# Swapping side chains in a nanobody against an Fe(2+)-trafficking protein

The target is the probable Fe(2+)-trafficking protein of *Acinetobacter baumannii*: MSRQVFCRKYQKEMEGLDFAPFPGAKGQEFFENVSKQAWQEWLQHQTTLINEKRLNVFEPEAKKFLEEQREKFFNNDESVEKAEGWKPE

The starting nanobody, numbered sequentially along its chain: QVQLVESGGGLVQAGGSLRLSCAASGFIDLIEVTAWFRRAPGKEREFVAAIFLESGRTFYTDSVKGRFTISRDHAKNTVSLQMNSLRPEDTAVYYCATKGEYWPQFYWGQGTRVTVSA

In silico complex, binder last:
Amino acid sequence: MSRQVFCRKYQKEMEGLDFAPFPGAKGQEFFENVSKQAWQEWLQHQTTLINEKRLNVFEPEAKKFLEEQREKFFNNDESVEKAEGWKPE
Amino acid sequence: QVQLVESGGGLVQAGGSLRLSCAASGFIDLIEVTAWFRRAPGKEREFVAAIFLESGRTFYTDSVKGRFTISRDHAKNTVSLQMNSLRPEDTAVYYCATKGEYWPQFYWGQGTRVTVSA
Repeated sequence: MSRQVFCRKYQKEMEGLDFAPFPGAKGQEFFENVSKQAWQEWLQHQTTLINEKRLNVFEPEAKKFLEEQREKFFNNDESVEKAEGWKPE
Repeated sequence: QVQLVESGGGLVQAGGSLRLSCAASGFIDLIEVTAWFRRAPGKEREFVAAIFLESGRTFYTDSVKGRFTISRDHAKNTVSLQMNSLRPEDTAVYYCATKGEYWPQFYWGQGTRVTVSA
């Protein structure tokens, strides 16, 4: 059977990636917690952003923008809950 | 741009060995991972093995574990796949692919043919 992970984005067991999508602790986190499907959807979204904004991915500002968008894509709850988490106090 | 050249493919009898090599040139300083994929006739391309170049961490598909070894050479821009105990089902075109920090998709080589005869 294919490797299964509990996908953080879809909140269920799904087929995992074949290997970590990039090196380091964050890449390992994605390998363990993000499904192949969710990662493919991010890659499609990233391609759309690059094309629509005509980004040069070798420029530092474009790199920072894409990293921020990736974090928002996979941390939707974190962005919303940071604002909502303040409220429940 | 990154240019990839695969070599080492050929015809081999079942049980034999081959060593594939992938040499990268161009903007190689940003390559983070090099991987091998294969496509058998009439099949979809499938993952075989990957290596992260800085850490040396490796990944393998289950059907090749214990038989194939991915490694990097002294020249960090060359990655090899040692294929032992080859079986007819390993017959495929093998593709080298690389990916960097900010590249959303792989750059692919032309492929090298491996034929394993019974």

Every structure and outcome here is a computer prediction, and nothing has been measured in a lab.

## 1. P104N

What does P104N, in the binder's CDR3, do to the starting design?

The design is predicted to bind better and becomes the parent, the base for further swaps. The start cannot be placed reliably on the target, whereas this design can, with Asn104 just grazing target Leu43 and Thr47. Such light contact explains little, though removing proline may free the loop to change shape.

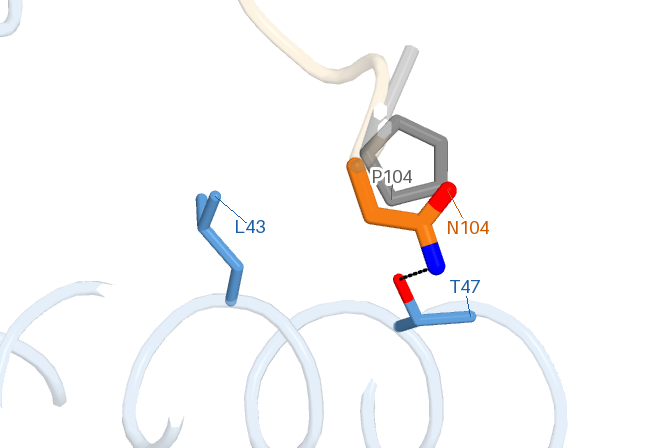
P104N near target Leu43 and Thr47, with the old binder laid onto the new pose, the old side chain gray, the new one orange and target residues blue. Here and below, any dashes link polar atoms that lie close in one sampled model; a bond that most other predictions lack is treated as absent in the text.

## 2. F52I

How does F52I, trading a CDR2 ring for a branched side chain, fare?

Predicted binding is about the same, so the parent stays. Phe52 lies against target Phe19, Ala20, Phe22 and Pro23, while Ile52 keeps only Ala20 and Pro23. Gains elsewhere may compensate, including a salt bridge from binder Glu101 to target Arg70.

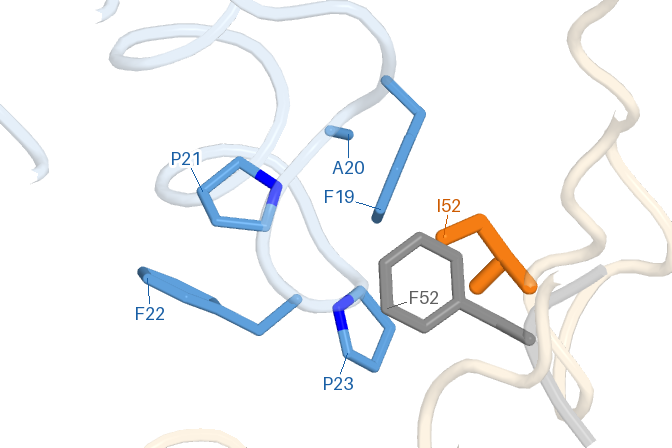
F52I beside the target stretch from Phe19 to Pro23.

## 3. L30M/F106V

What follows from L30M/F106V, in CDR1 and CDR3?

This design is predicted to bind far worse and is dropped. In the parent, Leu30 rests on target Phe58 and Phe106 on target Phe19; after the swaps, no dependable binding arrangement emerges. Either hydrophobic contact may need its original shape, but the effects cannot be separated.

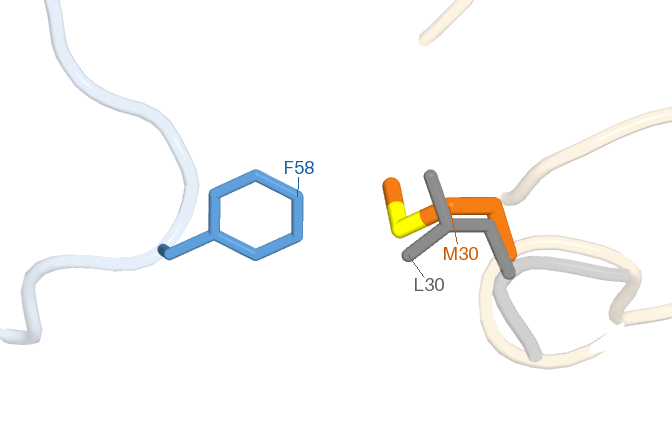
L30M near target Phe58, with the variant laid onto the parent's pose.

## 4. N104Y

What happens when N104Y puts an aromatic ring in CDR3?

It is predicted to bind worse, and the parent keeps Asn104. Asparagine lightly brushes target Leu43 and Thr47, but with tyrosine the binder's placement becomes uncertain. There may be too little room for a large ring beside this target helix.

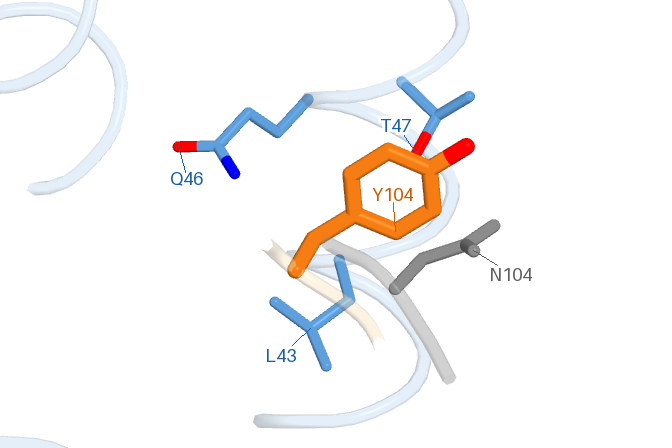
N104Y beside target Leu43, Gln46 and Thr47.

## 5. F52H/S55A

Does the CDR2 pair F52H/S55A change the prediction?

Expected binding hardly moves, and neither swap is kept. His52 loses target Phe19, still meets Ala20, Phe22 and Pro23, and adds a hydrogen bond to the Ala20 backbone. Ala55 skims target Pro23, where Ser55 has no lasting contact. The polar gain may offset the lost packing.

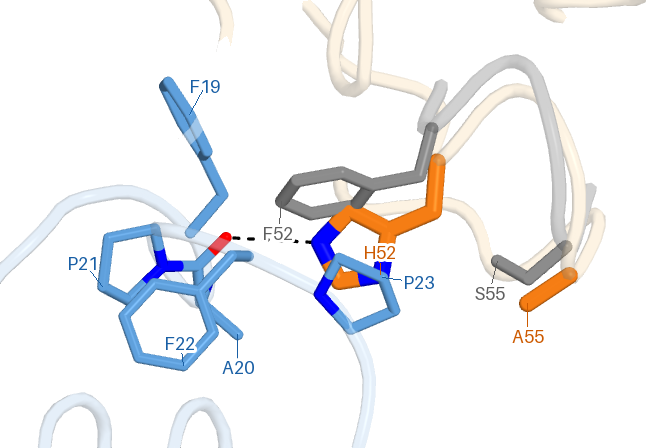
F52H/S55A along target Phe19 to Pro23.

## 6. Y102V

What is the effect of shrinking a CDR3 side chain with Y102V?

The design is predicted to bind about as well as the parent, which stands. Tyr102 reaches target Gln46, Val57, Lys63 and Leu66, and Val102 only Val57. A small hydrophobic group may suffice in this parent, perhaps helped by a new hydrogen bond from binder Lys99 to the backbone of target Pro21.

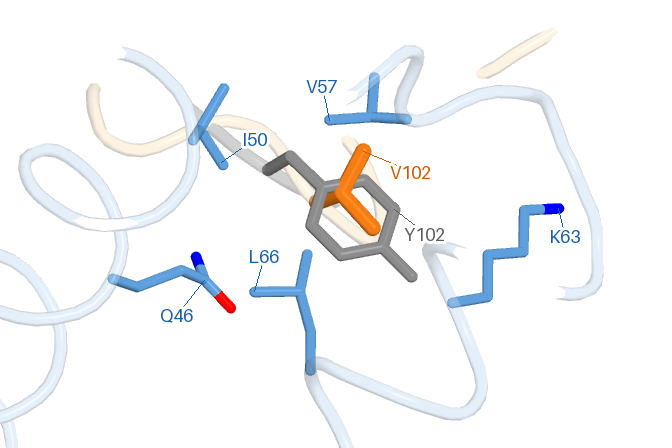
Y102V among target Gln46, Ile50, Val57, Lys63 and Leu66.

## 7. R57E

R57E reverses a charge in CDR2; with what result?

Predicted to bind far better, this design becomes the parent. Arg57 hydrogen-bonds to target Gln28, whereas Glu57 settles against target Pro23 and hydrogen-bonds to the backbone of Gly24. A carboxylate is a good acceptor for a backbone NH, which may anchor CDR2 on this target loop.

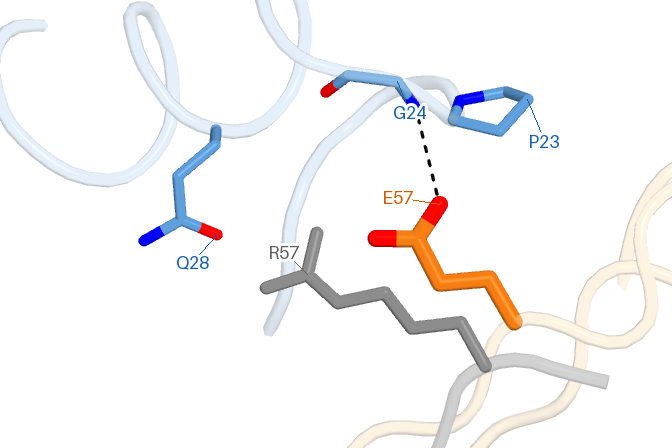
R57E near target Pro23, Gly24 and Gln28.

## 8. Y102R

How does the new parent respond to Y102R in CDR3?

The result is predicted to bind much worse, so Tyr102 stays. In this parent the tyrosine nestles against target Ile50, Val57 and Leu66, while arginine scarcely reaches Val57. A charged group probably suits this hydrophobic patch poorly. Binder Asn104 also loses a hydrogen bond to target Thr47.

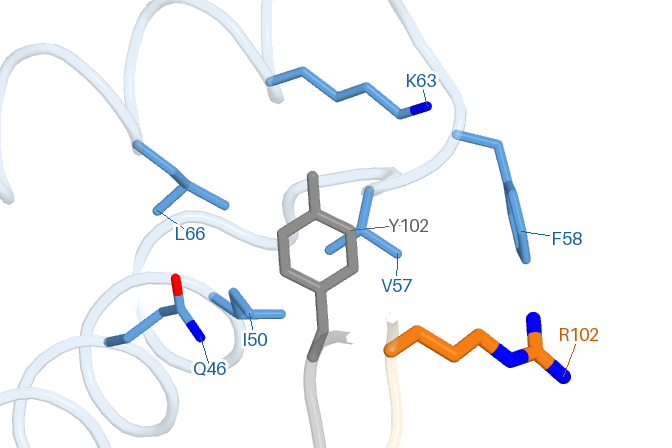
Y102R among target Gln46, Ile50, Val57, Phe58, Lys63 and Leu66.

## 9. E101D

What comes of E101D, which shortens an acidic CDR3 side chain?

The design is predicted to bind far worse and is set aside. Glu101 only brushes target Gln46, and Asp101 only target Lys63, so their own contacts do not explain the drop. Neighbouring Tyr102, however, loses target Ile50 and Val57, suggesting that the swap shifts CDR3.

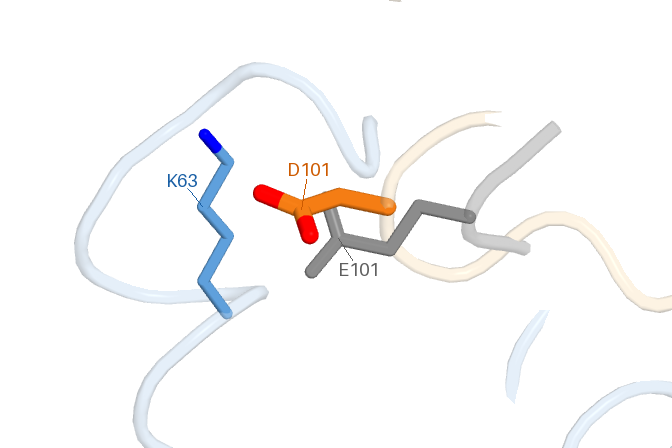
E101D near target Lys63.

## 10. E32F/F52Y

Where does E32F/F52Y, in CDR1 and CDR2, leave the design?

It is predicted to bind better, and both swaps pass into the parent. Glu32 sits at the edge of contact with the target loop, whereas Phe32 presses on its Phe22 and Pro23. Tyr52 keeps the old ring's contacts with target Phe19, Phe22 and Pro23 and adds hydrogen bonds to the backbone of Ala20, Pro21 and Phe22. Both the added packing and the hydroxyl plausibly help, but neither swap is tested alone.

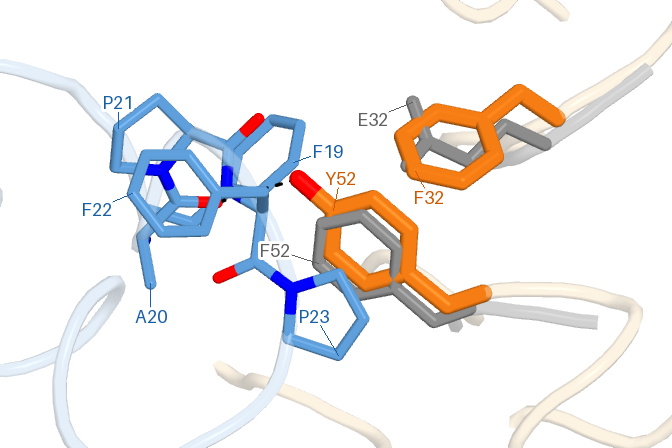
E32F/F52Y against target Phe19 to Pro23.

## 11. N104Q/F106G

What do the CDR3 swaps N104Q/F106G do together?

With them the nanobody is predicted to bind far worse, and the parent stays. Asn104 now rests on target Leu43, but Gln104 merely grazes target Val57. Gly106 has no side chain to replace Phe106 against target Phe19. Losing that ring is a plausible cause, although the glutamine or a looser loop could contribute.

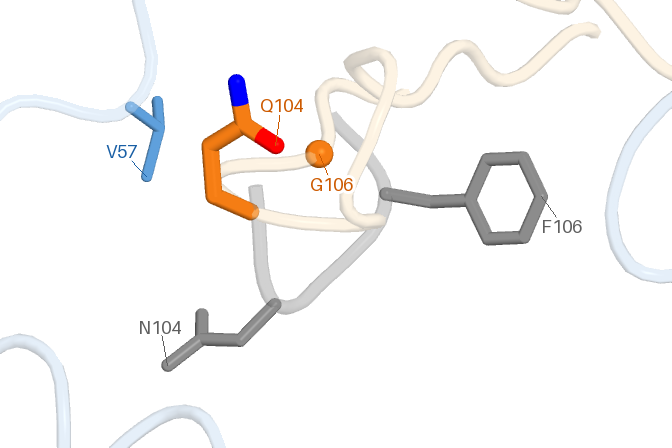
N104Q/F106G with target Val57, the old binder laid onto the new pose.

## 12. Y52V

How does Y52V in CDR2 compare with the parent?

It is predicted to bind much worse and is discarded. Val52 makes no persistent contact, giving up tyrosine's packing and backbone hydrogen bonds along target Phe19 to Pro23. Binder Glu57 also loses target Pro23 and Gly24. Since isoleucine matches phenylalanine in an earlier parent, the cause may be short reach and lost hydrogen bonds more than the missing ring itself.

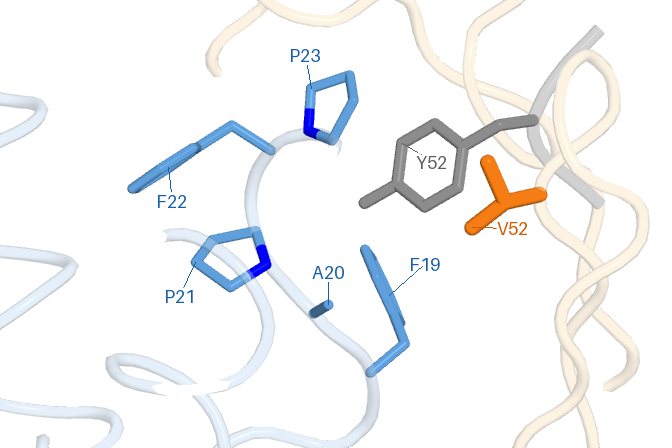
Y52V beside target Phe19 to Pro23.

## 13. Y102Q

What if Y102Q puts a neutral amide in CDR3?

The design is predicted to bind far worse, leaving the parent in place. Of tyrosine's partners, target Gln46, Ile50, Val57 and Leu66, glutamine retains only Val57. Valine keeps that same contact without penalty, though in an earlier parent, so hydrophobic character may matter more here than size.

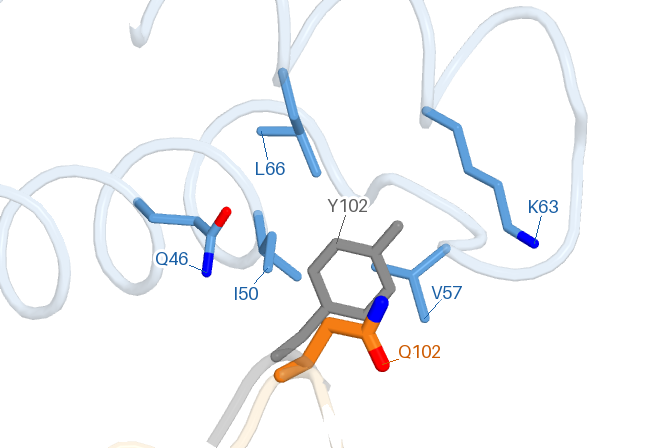
Y102Q among target Gln46, Ile50, Val57, Lys63 and Leu66.

## 14. A50Y

What does enlarging a CDR2 side chain with A50Y bring?

This design is predicted to bind much worse, and Ala50 is retained. Its methyl group fits against target Phe19, whereas the tyrosine version finds no reliable position on the target. A ring here probably crowds the space that Phe19 occupies.

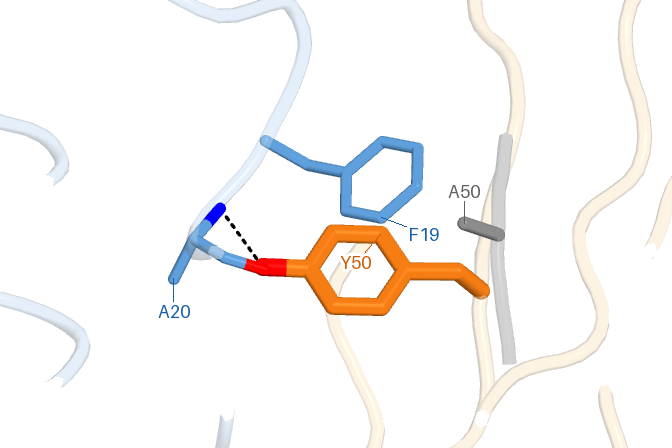
A50Y beside target Phe19 and Ala20.

## 15. K99W

How does K99W, at the start of CDR3, turn out?

It is predicted to bind far worse and is not carried forward. Lys99 hardly meets target Leu43, while Trp99 leans on target Phe19. Meanwhile binder Ser55 loses target Pro23, and binder Tyr102 loses target Ile50. The bulky ring may gain its contact by disturbing the surrounding fit.

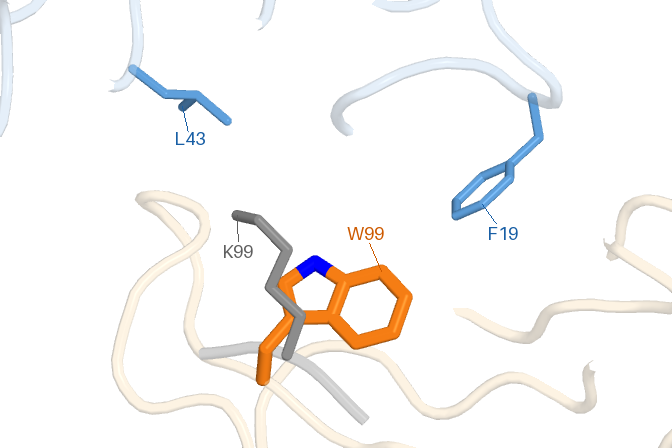
K99W near target Phe19 and Leu43.

## 16. E57R/E101P

What results from E57R/E101P, in CDR2 and CDR3?

The design is predicted to bind far worse, so the parent is unchanged. Glu57 holds target Pro23 and the Gly24 backbone, and Glu101 skims target Gln46; with the swaps, no trustworthy complex is modelled. Undoing the favorable R57E probably hurts, and proline may distort CDR3, but their shares are unknown.

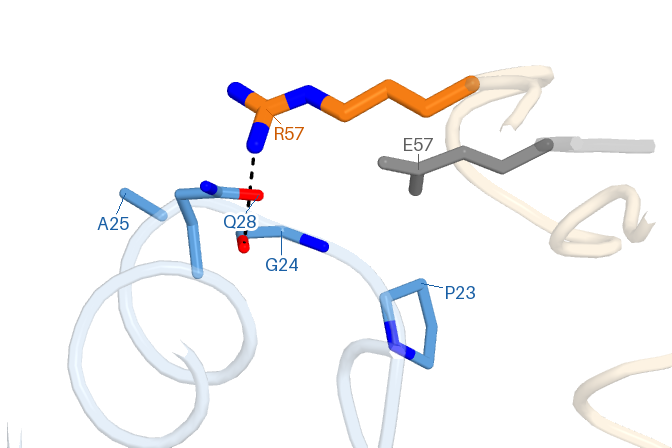
E57R near target Pro23, Gly24, Ala25 and Gln28.

## What this target wants

The best overall is design 10, which carries E32F/F52Y/R57E/P104N and is predicted to bind far better than the start: QVQLVESGGGLVQAGGSLRLSCAASGFIDLIFVTAWFRRAPGKEREFVAAIYLESGETFYTDSVKGRFTISRDHAKNTVSLQMNSLRPEDTAVYYCATKGEYWNQFYWGQGTRVTVSA

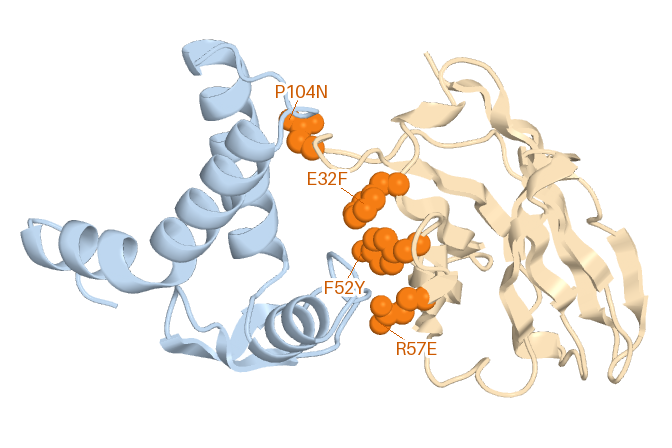
The final complex, with the target pale blue, the binder pale orange and side chains that differ from the start as orange spheres.

The predictions favor a binder that wraps the target loop from Asp18 to Gly24. Binder Val33, Phe47, Ala50, Tyr52, Phe59 and Phe106 surround target Phe19, with position 50 best kept small. Further along, they favor binder Phe32 together with Tyr52 for packing and backbone hydrogen bonds, and Glu57 as an acceptor for the backbone of target Gly24.

On the target's Ile50, Val57 and Leu66 patch, they favor a largely hydrophobic side chain at binder position 102, flanked by Glu101 and a compact Asn104. Binder Leu30 adds a hydrophobic contact with target Phe58.

In the binder, they disfavor large rings at 50, 99 and 104, valine at 52, arginine at 57, aspartate at 101, and arginine or glutamine at 102. Shrinking Phe106 also looks risky, although it is only tried alongside other swaps.